User: What surface does this nanobody cover?

Reply: It covers mostly strands, with nearby helix and loop residues, on the effector subunit of alkene monooxygenase from Xanthobacter autotrophicus. The structures and binding effects described here are computed, and only experiments could confirm them.

User: Here are the sequences, numbered sequentially rather than by an antibody scheme.

Target: MSNATVDDMDENLVGPVIRAGDLADAVIDAVIADNPGKEVHVIERGDYVRIHTDRDCRLTRASIEQALGRSFVLAAIEAEMSSFKGRMSSSDSEMRWYYKS

Starting nanobody: QVQLVESGGGLVQPGGSLRLSCAASGFTFSESDMNWVRQPPGKGLEWVSGIDANGLGPTYADSVEGRFTIIRDNDKKMVYLQMTSLKTEDTAVYYCAREDNDDDDDITNEVAVEGQGTQVTVSS

This is the structural model for those sequences.
């Protein structure tokens, strides 16, 4: 049963909102690789894709470079990231979205 | 049309202080949680601080707690970040961001960076 607006299943979900396209597809693949054992929720709304996991969503440079087949600077994601759910931290090697208390 | 205009950045020495301002318009400011998010040079965004719509419950990233204070003024539609004991690691472009509480389409608590930011450079 899909879209009960009152029963919002995404209360604990965290992660980026990325413009649809090749980068978003690569981010989906990277998030799947970087969050083993977790369901990756992919929700398309308009021109943007929400790529979320429960409470802690990790995205590594290694995984996105693997998905793209080329070198990539993680900071470049923000040019295509309109928003995010949760709180966020970044380093040269990974981005994380984590649940706010 | 939502507008967030950050200001107050500048060049400061380590140990110094700055107060950032964010002027908001185009949305119901008093109903939105507000956040500061920063982007260090060549790196991605990181959350710095947040404050709920009522001005209660300020929260901070571990790296800035005890040094930064978030303040909001709902009458003026302003958010501030009072920064003290600045470190070179605080060098970044700082953005204020609203947290969307509208759940019409199943989207809640998303933080959006919508302004141009204000540059803070901490250097000796």
């Amino acid at each position: 049963m899909s879209n009960a607006t009152v029963d919002d299943m995404d209360e604990n979900l965290v992660g980026p909102v990325i413009r649809a396209g090749d980068l978003a597809d690569a981010v989906i693949d990277a998030v799947i690789a970087d969050n083993p054992g977790k369901e990756v929720h992919v929700i398309e709304r308009g021109d943007y894709v929400r790529i979320h996991t429960d409470r802690d969503c990790r995205l590594t440079r290694a995984s996105i470079e693997q998905a793209l087949g080329r070198s990539f600077v993680l900071a470049a994601i923000e040019a295509e990231m309109s928003s995010f759910k949760g709180r966020m931290s970044s380093s040269d090697s990974e981005m994380r979205w984590y649940y706010k208390s | 049309q939502v507008q967030l205009v950050e200001s107050g950045g500048g060049l400061v020495q380590p140990g110094g202080s700055l107060r950032l301002s964010c002027a908001a318009s185009g949305f119901t400011f008093s109903e939105s949680d507000m956040n500061w998010v920063r982007q260090p040079p060549g790196k991605g965004l990181e959350w710095v601080s947040g404050i709920d719509a009522n001005g209660l419950g300020p929260t901070y990233a571990d790296s800035v707690e005890g040094r930064f204070t978030i303040i909001r003024d709902n009458d003026k539609k302003m958010v501030y970040l009072q920064m003290t004991s600045l470190k070179t690691e605080d060098t970044a472009v700082y953005y204020c961001a609203r947290e969307d509480n509208d759940d019409d389409d199943d989207i809640t608590n998303e933080v959006a960076v919508e302004g141009q930011g204000t540059q803070v450079t901490v250097s000796s």

What happens with D33R, D106E, I107Q and V111Y together?

Reply: Binder D33 grazes target K100, D106 forms a salt bridge with target R45, I107 rests against target R45 and R50, and V111 packs and pairs backbones with target F84. The variant is expected to be a far weaker binder than the start, which remains the incumbent, or best so far. No reliable pose emerges, and no single mutation can be blamed.

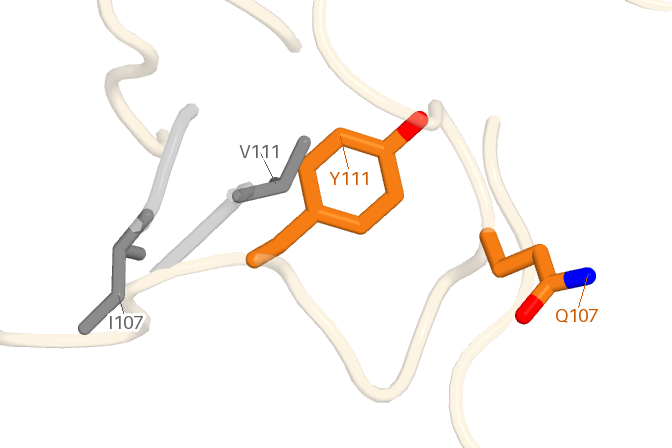
V111Y and I107Q, with the old binder overlaid on the new pose; old side chains are gray, new ones orange, and target residues, when near enough to draw, blue. Throughout, dashed lines are the polar contacts of just the one model drawn; some don't hold up in repeat predictions, and the text doesn't count them.

User: What about N109W?

Reply: N109 lightly touches target F84, K85 and G86. Tryptophan is expected to reduce affinity sharply. The binder's placement becomes uncertain; perhaps the large ring fits poorly.

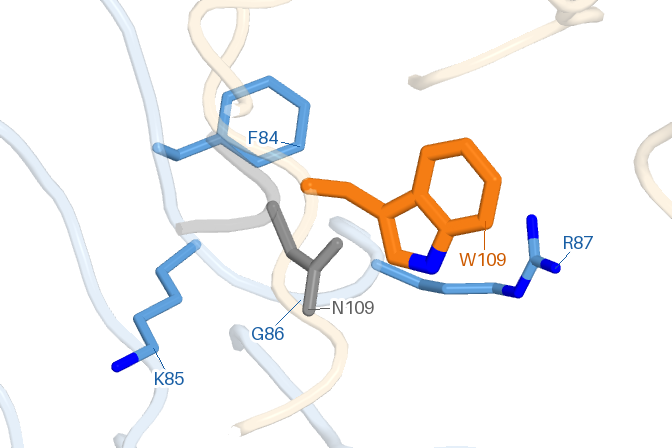
N109W with target F84, K85, G86 and R87.

User: And T108Y?

Reply: T108 hydrogen-bonds to target K85 through its backbone and side chain. This variant is a much poorer predicted binder. Without a dependable pose, disruption of those bonds is only a possible explanation.

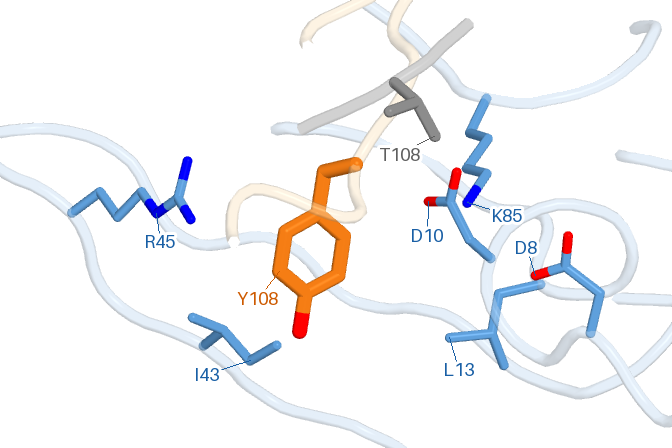
T108Y with target D10, L13, I43 and K85.

User: What does E110I do?

Reply: E110 makes a salt bridge with target R50 and a hydrogen bond to target S83. Isoleucine is expected to enhance affinity, so this variant becomes the incumbent. The pose shifts: I110 takes over V111's packing and backbone pairing with target F84, and T108 loses its backbone bond to target K85. Binder D102 and D105 now pair with R50, suggesting that the loop gains a hydrophobic anchor while other acids satisfy the arginine.

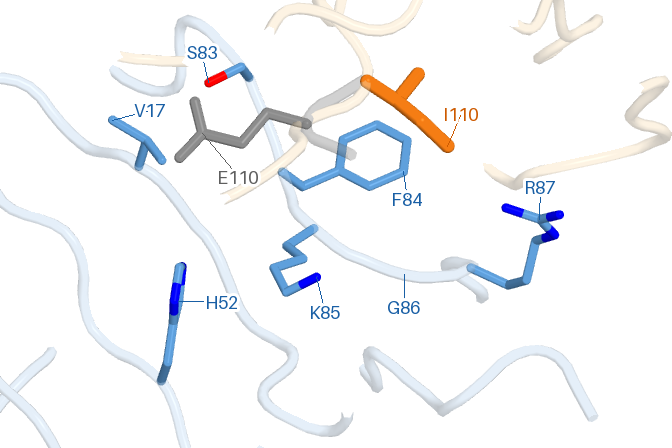
E110I with target S83, F84 and K85.

User: How about A112L?

Reply: A112 pairs backbones with target S82 and touches target F84. The leucine variant is a better predicted binder and is carried forward. It retains the backbone bond and lies along target M81 through F84, probably burying more surface than alanine can.

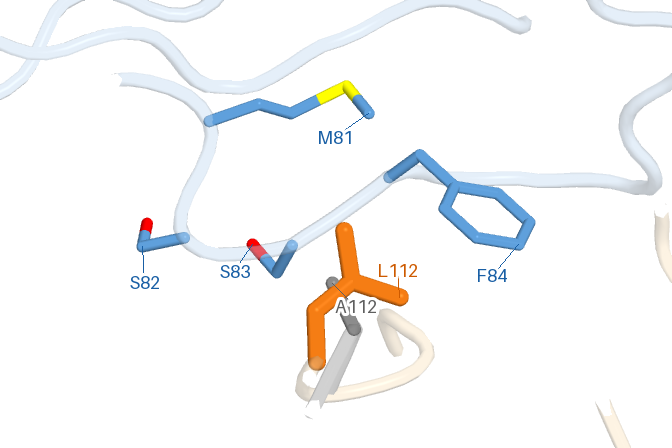
A112L with target M81, S82, S83 and F84.

User: What follows from E99N?

Reply: E99 forms a salt bridge with target K100. Predicted affinity is about unchanged, and the incumbent stays. Asparagine finds no lasting partner and other contacts rearrange, so that bridge seems dispensable.

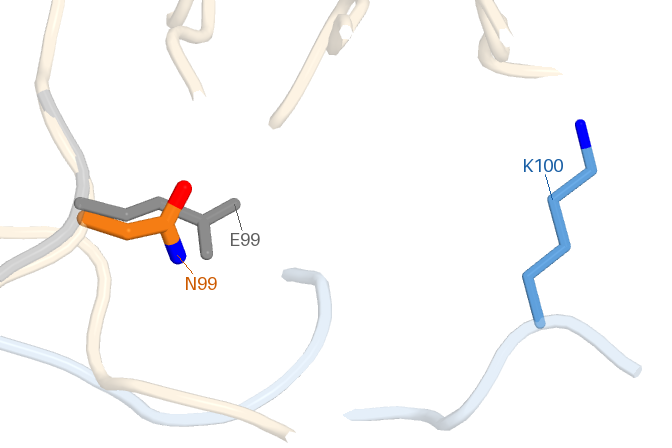
E99N with target K100.

User: And L112V?

Reply: L112 covers target M81 through F84. Valine gives a comparable predicted binder, so leucine is retained. The M81 contact goes, but the remaining packing and the backbone bond to S82 persist, suggesting that a smaller branched side chain suffices.

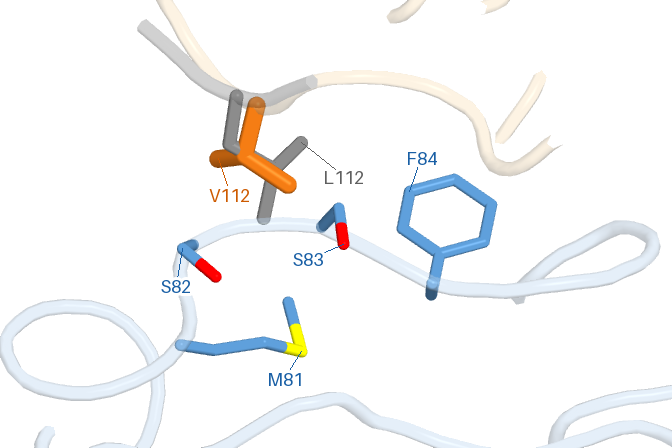
L112V with target M81, S82, S83 and F84.

User: What about T59Q?

Reply: T59 only brushes target R87. The variant is expected to be a stronger binder and replaces the incumbent. Glutamine hydrogen-bonds to R87 and to the backbone of target K100 and S101, also leaning against K100. Its longer reach plausibly helps in this setting.

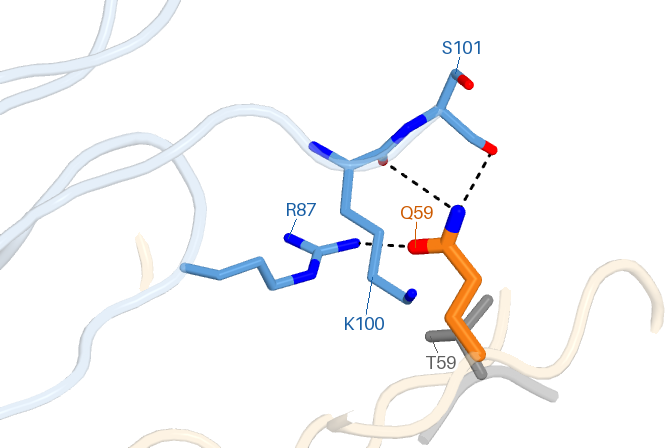
T59Q with target R87, K100 and S101.

User: How do Q59M, D102Y, D104W and T108Q fare together?

Reply: Q59 makes the contacts just described, D102 and D104 form salt bridges with target R50 and R45 respectively, and T108 skims target K85. The combination is expected to reduce affinity greatly and is dropped. No trustworthy pose results. Removing acids that face arginines may contribute, though the mutations cannot be separated.

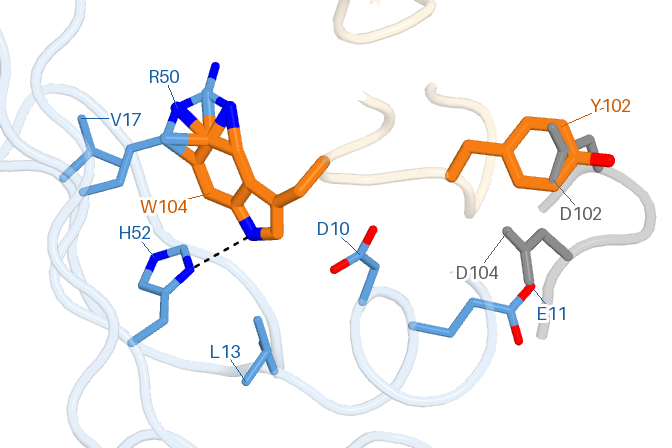
D104W and D102Y with target D10, V17, R50 and H52, the old binder overlaid on the new pose.

User: And D105G, D106F, I107G and N109Y together?

Reply: In the incumbent, D105 and D106 lack stable contacts, I107 rests on target K85, and N109 lies against target S83, F84 and K85. This variant is a better predicted binder, and all four mutations are kept. F106 nestles against target D10, L13 and I43, its backbone bonding to K85. Y109 packs against target V17, R50, F84 and K85 and hydrogen-bonds to target H52. Binder D103 gains a salt bridge with target R45. The glycines hardly touch the target but may let the loop bend to seat the rings, although the credit belongs to the set.

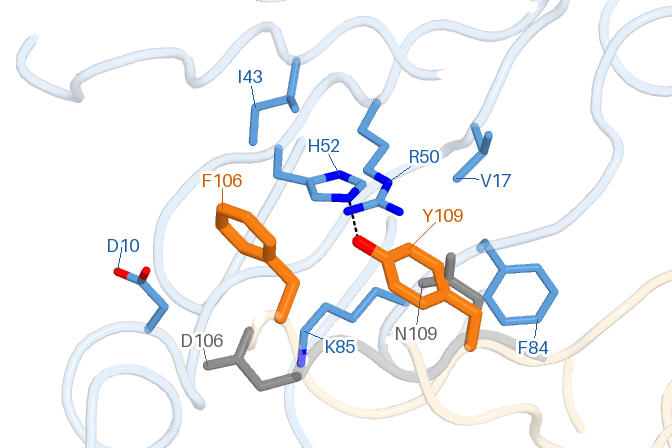
N109Y and D106F with target D10, V17, I43, R50 and H52.

User: What does the reversal Q59T do here?

Reply: Q59 now hydrogen-bonds to target R87 and the backbone of target S101. Threonine is expected to leave affinity roughly level, so glutamine stays. Those bonds vanish, while binder Y60 gains a backbone bond to target K100. Such compensation may explain why glutamine's earlier advantage fades with the altered loop.

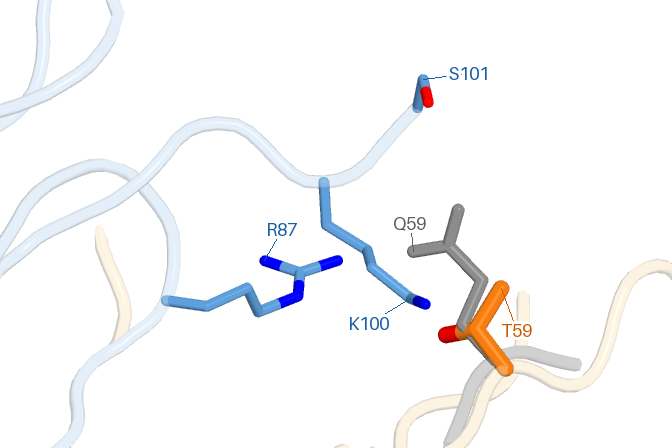
Q59T with target R87, K100 and S101.

User: How about Y109W?

Reply: Y109 sits among target V17, R50, F84 and K85, bonded to target H52. The variant is expected to be a weaker binder, leaving the incumbent in place. Tryptophan hydrogen-bonds to target S83 and contacts S83 and K85, but loses tyrosine's other partners. Tyrosine's shape and hydroxyl apparently suit this site better.

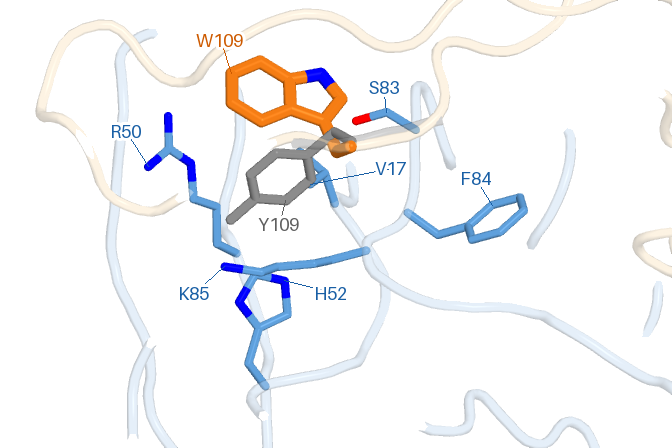
Y109W with target V17, H52, S83 and K85.

User: And D102A?

Reply: D102 lies against target R50 in a salt bridge. Little change in affinity is predicted, and aspartate remains. Alanine scarcely reaches R50, but binder D104 also pairs with that arginine, which may cushion the loss.

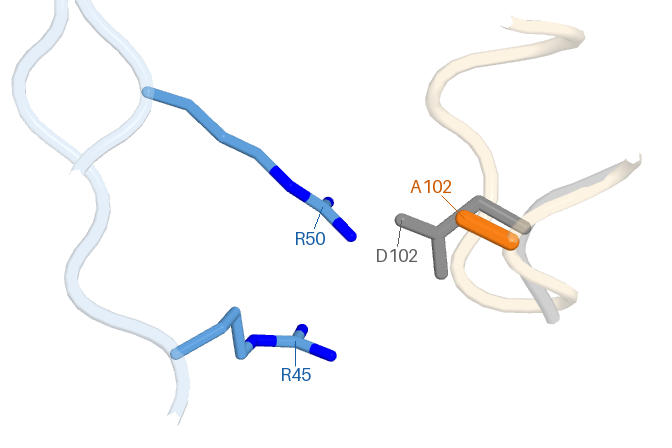
D102A with target R45 and R50.

User: What happens with Q59T, G105D, I110L and V111T?

Reply: Q59 bonds to target R87 and S101, and I110 packs and pairs backbones with target F84. G105 just grazes target D10, as V111 does target S82 and S83. The result is a far poorer predicted binder, with no convincing pose. Since Q59T alone is tolerated, the other mutations or their combination are the likely cause.

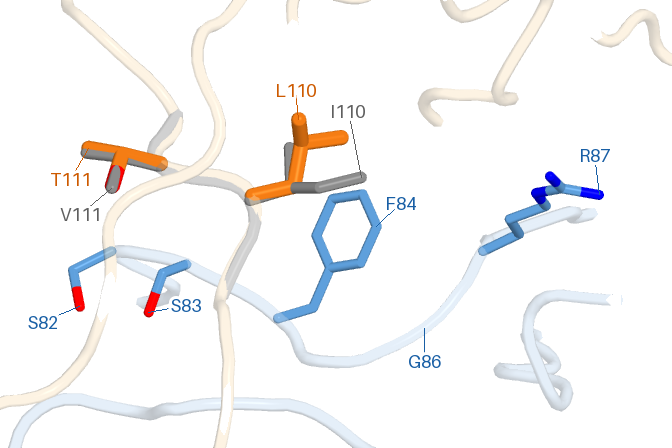
I110L and V111T with target S82, S83 and F84.

User: Which design comes out best overall?

Reply: The incumbent carrying T59Q, D105G, D106F, I107G, N109Y, E110I and A112L. It is expected to be a much stronger binder than the start, and its interface is modelled with confidence.

Its sequence is: QVQLVESGGGLVQPGGSLRLSCAASGFTFSESDMNWVRQPPGKGLEWVSGIDANGLGPQYADSVEGRFTIIRDNDKKMVYLQMTSLKTEDTAVYYCAREDNDDDGFGTYIVLVEGQGTQVTVSS

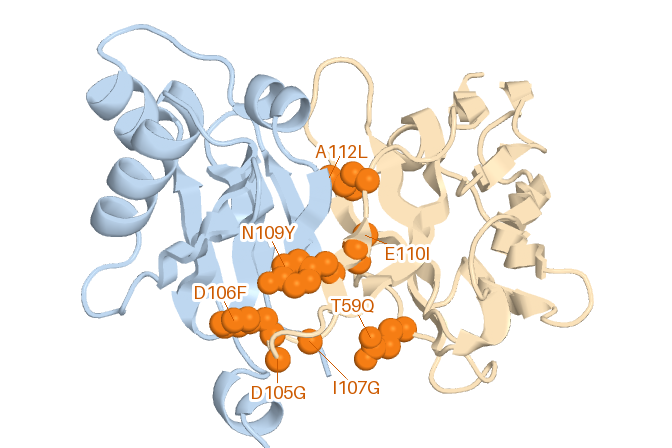
The whole final complex, with the target pale blue, the binder pale orange and the mutated side chains as orange spheres.

User: What does this target want from a binder?

Reply: The predictions favor backbone pairing with target S82 and F84, supported by isoleucine at binder position 110 and leucine or valine at 112. They favor tyrosine at 109 reaching target H52, alongside phenylalanine at 106 and its flanking glycines, though these are supported mainly as a group. Acids at 102 to 104 complement target R45 and R50, with D102 individually dispensable. Glutamine at 59 helps in some contexts. Binder Q39, L45 and W47 hold target E78, R87, M88 and S90, but no mutation tests them.

The predictions argue against tryptophan at 109 and, in the starting loop, tyrosine at 108. More tentatively, they discourage trading several loop acids for aromatics or changing 110 and 111 together.